Nanobody variants against a HicB-like antitoxin from Brachyspira

The target is a Brachyspira protein containing a HicB-like antitoxin domain. The binding site combines a helical face with neighbouring strands and loops.

Target sequence: MKKNIETFVANIYKVKSGYNSTFYDFDGCVSAGKTLEETVNNSKVALQMHIDGMIEDGEKIPKASSLEKIIKETEDEPITRMLIEVKVSREKKKRIDITLDESLLKTIDNLSPNRSEFISLAAKNYISSYYK

Starting binder, a 124-residue nanobody: AVQLQASGGGFVQPGGSLRLSCAASGFTFSSYYMGWFRQAPGKEREFVSYIYRSGGSTYYADSVKGRFTISRDNSKNTVYLQMNSLRAEDTATYYCAKTKGAFVGSADEFVDYWGQGTQVTVSS

Predicted complex (target, then binder):
Amino acid sequence: MKKNIETFVANIYKVKSGYNSTFYDFDGCVSAGKTLEETVNNSKVALQMHIDGMIEDGEKIPKASSLEKIIKETEDEPITRMLIEVKVSREKKKRIDITLDESLLKTIDNLSPNRSEFISLAAKNYISSYYK
Amino acid sequence: AVQLQASGGGFVQPGGSLRLSCAASGFTFSSYYMGWFRQAPGKEREFVSYIYRSGGSTYYADSVKGRFTISRDNSKNTVYLQMNSLRAEDTATYYCAKTKGAFVGSADEFVDYWGQGTQVTVSS
């Protein structure tokens, strides 16, 4: 599996208590800090958490908007903009129904909080050994 | 009207465990991040944990990592905080919050609503 690094623009605003960040491409992805450096670091955390949640839900991750579009469409004047790197997996997932032995499912559930991830990894490992 | 009712606090010895619950009403619970904050007497309210709107992603303050676990059940409109290996420094009033997103520190401007707190006291 390859990890994809993608970049999105954070708009940074000066506020009374420090700084806020927002992402044009992600409603509800916000951060704050007392200093600019803290706010940028927090925006990286917020963006990764937001994207990880979207991926787990099967939500589509938007294509990054160009800086030119963001500048043109942002009505509030940010103090600065920052490019924030984040890891995005864009592998498509399909929902399927499968039947497994009850004892196997119990074992999987004891070993993993995420049944689908466990089964996916097991299949990948088996496929790898199949071609050896 | 938005209501957030935190419960499950109490008196516990060091090393003990408690599970806090926060029942939510008056808004579409599954559309919002939820957070836990705490405030000791004479101190500022501080961040404890956030959880993504579906429950798929979580974030913790360094002081509680590995000991506390946030979770949510969107079918019951409830967010939880499992607190293990409790220490005297965890003594505080704990608040759940409806937030616009995740952040670190005491920046209250992204909290839409605070619940009523529940007291947690850790003492030998």

The target's helical face carries Val45, Met49 and His50 and ends in an acidic patch of Glu56, Asp57 and the loop residue Glu59. Its strands contribute Asn20, Val30, Ser31 and Ala32. Numbering is sequential along each chain and follows no antibody scheme. All structures and binding effects described here are predictions, not measurements. Each variant is made from the parent, meaning the best design so far, and compared with it.

1. With S54H and E109Y, the binder is predicted to hold the target less firmly. In the parent, Ser54 in CDR2 hydrogen-bonds to target Asp57, and Glu109 in CDR3 to target Ser17 and Asn20. Bulky rings may disrupt these bonds, but the variant cannot be placed reliably on the target, and either replacement could be responsible.

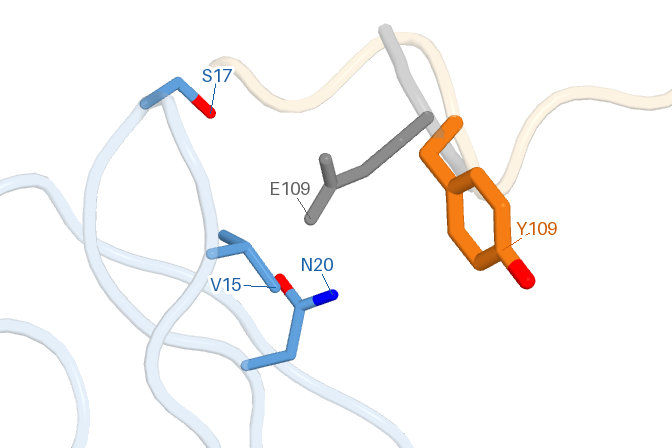
E109Y beside target Val15, Ser17 and Asn20, with the old side chain gray, the new one orange and the target's residues blue. Dashes in these pictures mark polar contacts in a single prediction; the discussion ignores those that don't recur across predictions.

2. Judged against the parent, the S57D and K100E variant has a looser predicted hold. Binder Ser57 in CDR2 rests against target Met49 and hydrogen-bonds to its backbone, while Lys100 in CDR3 only grazes target Gly28 and Val30. The new contacts are uncertain, but both replacements make the binder more negative, which plausibly suits this acidic site poorly.

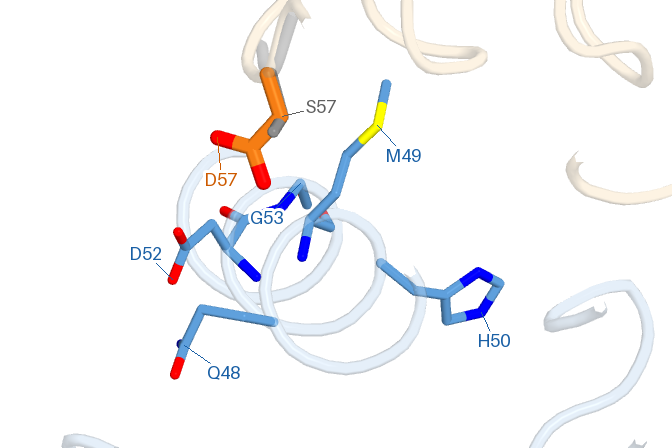
S57D, overlaid on the parent's pose, near target Met49, Asp52 and Gly53.

3. The binder carrying G56K and F110M is expected to underperform the parent in binding. Gly56 in CDR2 lies at the edge of target Glu56, and Phe110 in CDR3 covers target Asn20, Val30, Ser31 and Ala32. A flexible methionine may fit that surface less well, or position 56 may lack room for lysine. No dependable pose is available to decide.

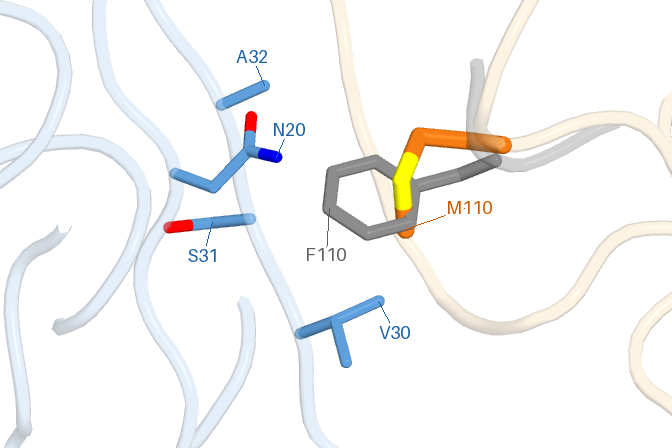
F110M, overlaid on the parent's pose, with target Asn20, Val30, Ser31 and Ala32.

4. With F103R, predicted binding weakens. The parent's Phe103, in CDR3, lies against Ser31 on the target strand. Where the arginine settles is unclear, but this lone replacement suggests that a flexible, charged side chain is a poor substitute for the nonpolar ring.

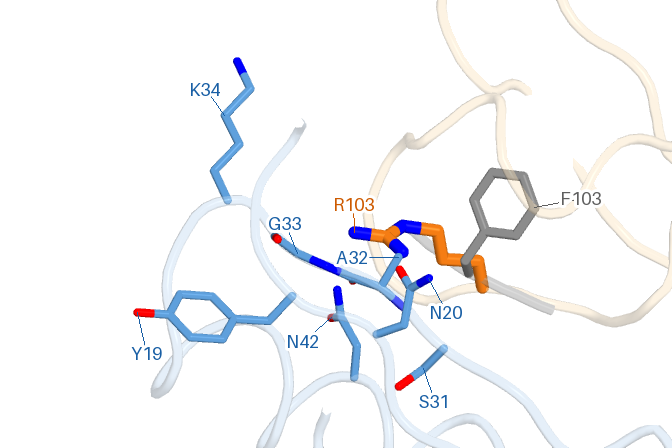
F103R, overlaid on the parent's pose, near target Asn20, Ser31, Ala32 and Asn42.

5. With Y52E and F103Y, the modelled binder holds the target far less firmly and has no well-defined pose. Tyr52 in the parent's CDR2 lies across target His50, Gly53 and Met54. Glutamate removes that ring and may be repelled by the nearby acidic patch, although the hydroxyl added at binder position 103, near target Ser31, could also contribute.

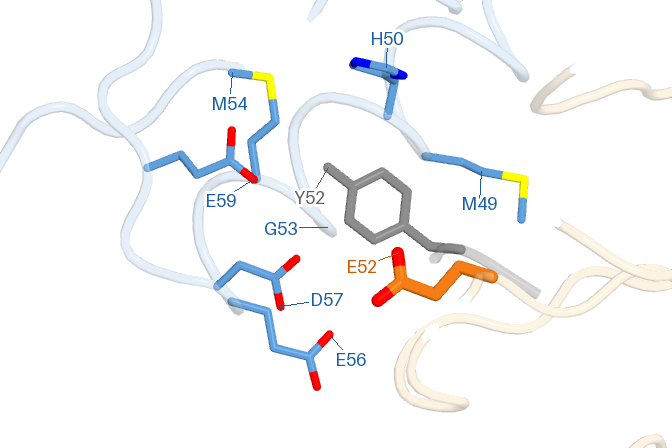
Y52E among target His50, Gly53, Met54, Asp57 and Glu59.

6. Compared with the parent, the G101R and F103W variant has a far looser computed hold. Binder Gly101 brushes target Gly28 and Val30, and binder Phe103 meets target Ser31. Enlarging both may keep CDR3 from lying close to the strand, though the variant's placement is too uncertain to confirm this.

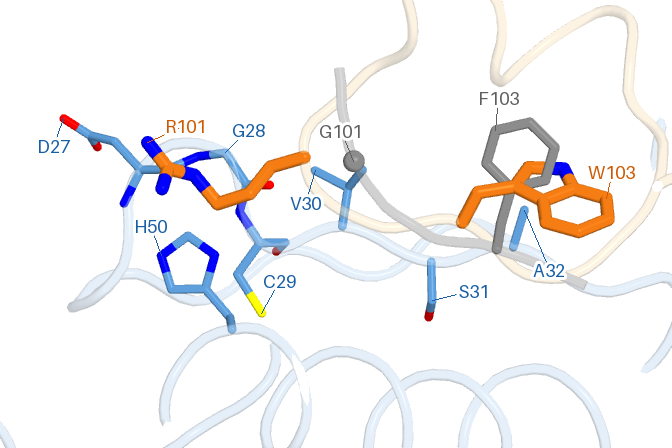
G101R and F103W, overlaid on the parent's pose, along target Gly28, Val30 and Ser31.

7. Carrying Y52F and S54D, the binder falls short of the parent in predicted binding. Position 52 keeps its ring but loses its hydroxyl, and position 54 gains a negative charge where serine bonds to target Asp57. Repulsion between the aspartates is a reasonable guess, but there is no reliable pose and neither replacement is tested alone.

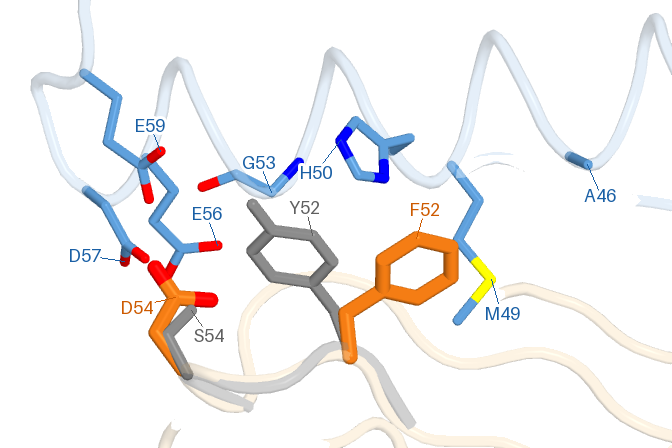
Y52F and S54D, overlaid on the parent's pose, near target His50, Gly53 and Asp57.

8. With Y52S and R53N, computed binding weakens sharply. The binder gives up both the ring that lies on the target helix and the CDR2 arginine that forms a salt bridge with target Glu59. Losing packing and charge attraction together may leave CDR2 poorly anchored. The new contacts cannot be assigned with confidence.

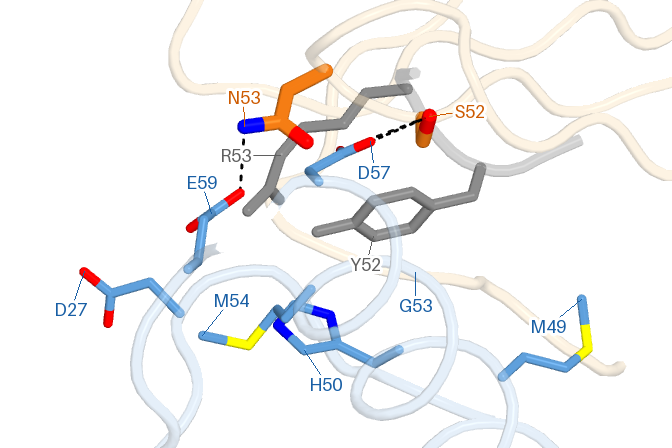
Y52S and R53N with target His50, Met54, Asp57 and Glu59.

9. With S54Y alone, the binder is expected to hold the target less firmly. Its pose is unresolved, but tyrosine probably cannot fit where the small serine hydrogen-bonds to target Asp57. Bulk at this position may also have played a part in variant 1. The starting design remains the parent.

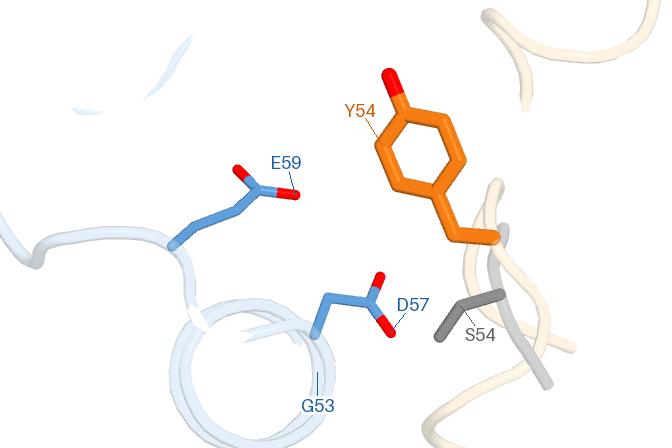
S54Y beside target Gly53, Asp57 and Glu59.

10. Judged against the parent, the Y50N variant's predicted hold is firmer. Asn50 in CDR2 touches target Met49 as the tyrosine does, and the gains appear elsewhere: binder Tyr59 now reaches Met49, and the backbone of binder Ala102 hydrogen-bonds to that of target Gly28. The smaller side chain may let both loops settle closer. Y50N is carried forward.

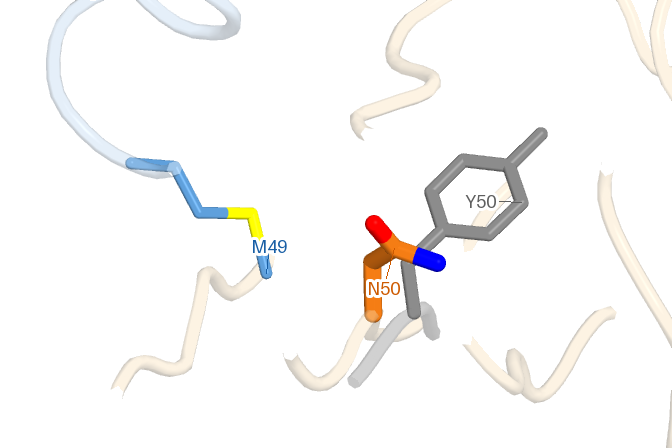
Y50N next to target Met49.

11. The binder that adds Y52S and F110L is predicted to outperform the new parent in binding. Tyr52's packing on the helix and its hydrogen bond to target Glu59 give way to a bond from Ser52 to target Glu56. Binder Ser54 switches from target Asp57 to Glu56, the backbone of binder Ser57 also bonds to Glu56, and binder Arg53 gains a salt bridge with Asp57. Hydrogen bonds from binder Tyr33 to target His50 and from Ser57 to the target Met49 backbone are lost. Leu110 retains contact with target Asn20 and Val30, but not Ser31 or Ala32.

CDR2 appears to reorganize around the acidic patch, whose carboxylates suit hydroxyl donors and arginine. Keeping Arg53 may explain the contrast with variant 8, which also has Y52S, although positions 50 and 110 differ too. Both replacements are carried forward.

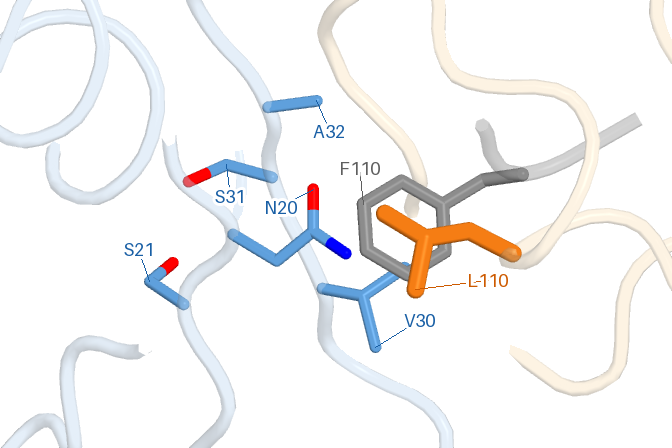
F110L with target Asn20, Val30, Ser31 and Ala32.

12. With N50R and G105Y, predicted binding weakens greatly. In the parent, Asn50 sits against target Met49, and Gly105 in CDR3 skims target Ala32 and Asn42. The variant has no trustworthy pose, but large side chains could crowd either spot.

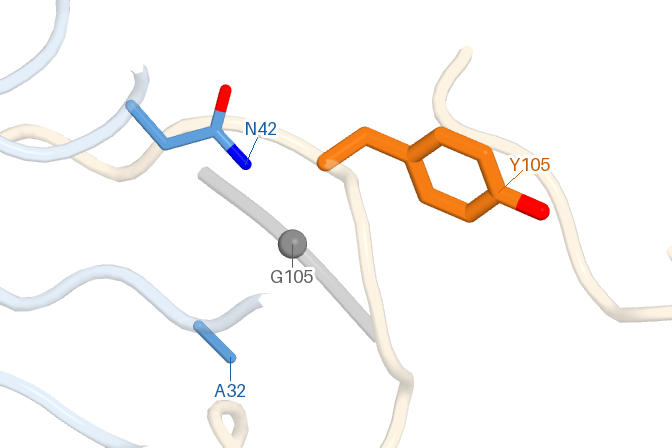
G105Y near target Ala32 and Asn42.

13. With G105T, the modelled binder holds the target far less firmly. Threonine adds packing against target Ser31 and Ala32, but the neighbouring binder Val104 loses its backbone hydrogen bonds to target Val30 and Ala32. Glycine probably permits the close approach or backbone shape needed for this pairing, which seems to be worth more than the added contact.

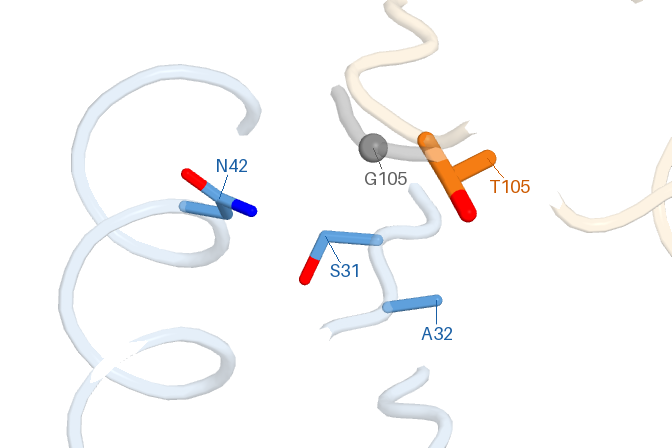
G105T with target Ser31, Ala32 and Asn42.

14. Relative to the parent, the G105A and E109K variant has a looser expected hold. Ala105 rests on target Ala32, while Lys109 hardly reaches target Asn20, to which the glutamate hydrogen-bonds. The lost bond may account for the decline, or even a methyl group may be unwelcome at position 105.

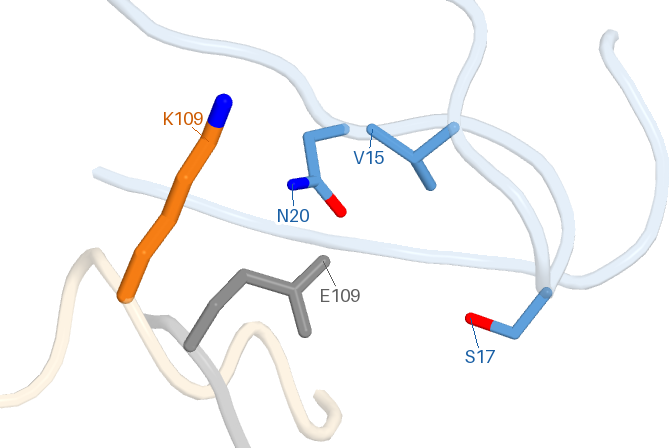
E109K beside target Val15, Ser17 and Asn20.

15. The binder carrying S54T and Y59L surpasses the parent in predicted binding. Thr54 preserves the hydrogen bond to target Glu56. Leu59 in CDR2 contacts target Val45 and Met49, whereas this parent's tyrosine contacts only Val45. An aliphatic side chain plausibly fits this hydrophobic face better, even though binder Val104 loses its own contact with Val45. The replacements' effects cannot be separated, and both are carried forward.

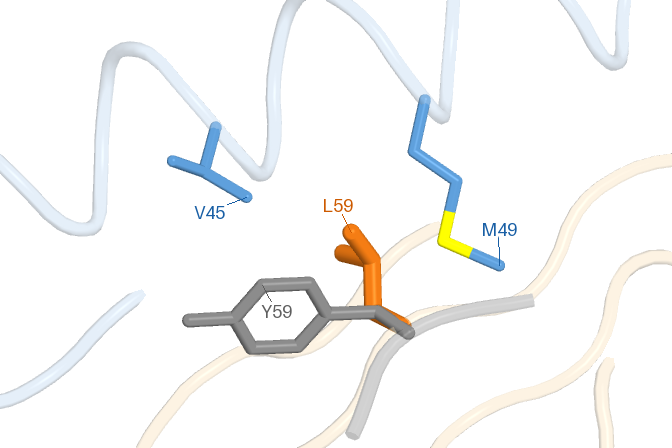
Y59L with target Val45 and Met49.

16. With G56A, computed binding holds about steady. The new methyl group rests against target Glu56, which glycine only grazes, but the extra contact brings no evident benefit. The parent keeps Gly56.

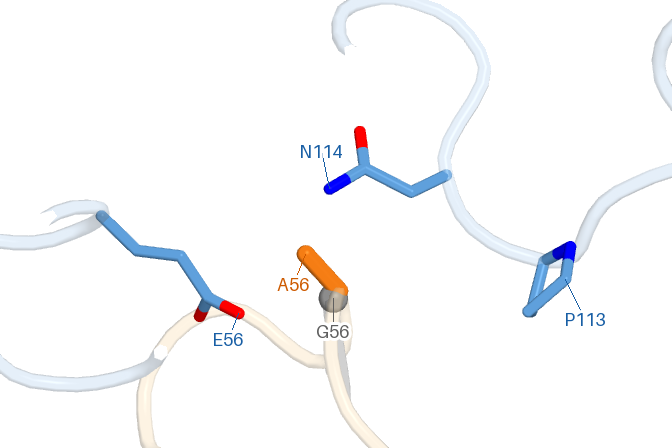
G56A near target Glu56, Pro113 and Asn114.

17. With F103W and A107V, the binder is predicted to hold the target less firmly. Trp103 lies on target Val30, as Phe103 does in this parent, and Val107 in CDR3 makes fuller contact with target Ala32 than alanine does. However, binder Glu109 loses its hydrogen bond to target Asn20, suggesting that the added bulk shifts the loop. Neither replacement is kept.

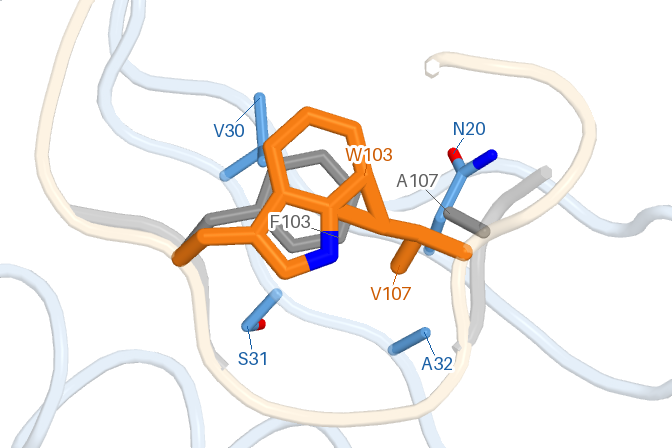
F103W and A107V with target Asn20, Val30, Ser31 and Ala32.

The best design overall is variant 15, which carries Y50N, Y52S, S54T, Y59L and F110L. It is predicted to bind far better than the starting design, and its interface is modelled with confidence.

Final sequence: AVQLQASGGGFVQPGGSLRLSCAASGFTFSSYYMGWFRQAPGKEREFVSNISRTGGSTLYADSVKGRFTISRDNSKNTVYLQMNSLRAEDTATYYCAKTKGAFVGSADELVDYWGQGTQVTVSS

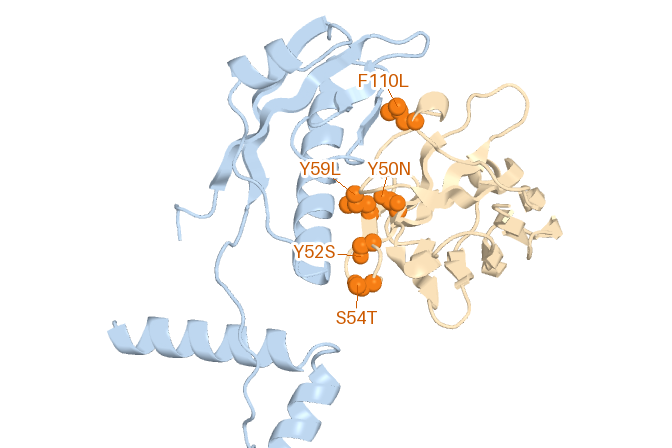
The whole final complex, with the target pale blue, the binder pale orange and side chains that differ from the start as orange spheres.

On the target's helical face, the predictions favor covering Met49 with binder Tyr33, Asn50, Ser57, Leu59 and Ala102, with Leu59 also reaching target Val45. A compact side chain suits position 50, the only place where an improvement is traced to a single replacement. At the acidic patch, they favor small hydroxyl residues at binder positions 52, 54 and 57 to bond with target Glu56, and arginine at 53 to pair with target Asp57 and Glu59.

Along the target's strand and adjoining loop, they favor backbone pairing of binder Gly101, Ala102 and Val104 with target Gly28, Val30 and Ala32, apparently helped by glycine at binder position 105. The binder's nonpolar Phe103 and Leu110 cover target Val30, and its Glu109 hydrogen-bonds to target Asn20.

The predictions argue against a large ring at binder position 54, arginine at 103 and a side chain at 105. On the weaker evidence of paired replacements, they also disfavor new acidic residues in CDR2 and extra bulk at 101, 103 or 107. Added packing is not expected to pay here when it costs CDR3 its hydrogen bonds to the target.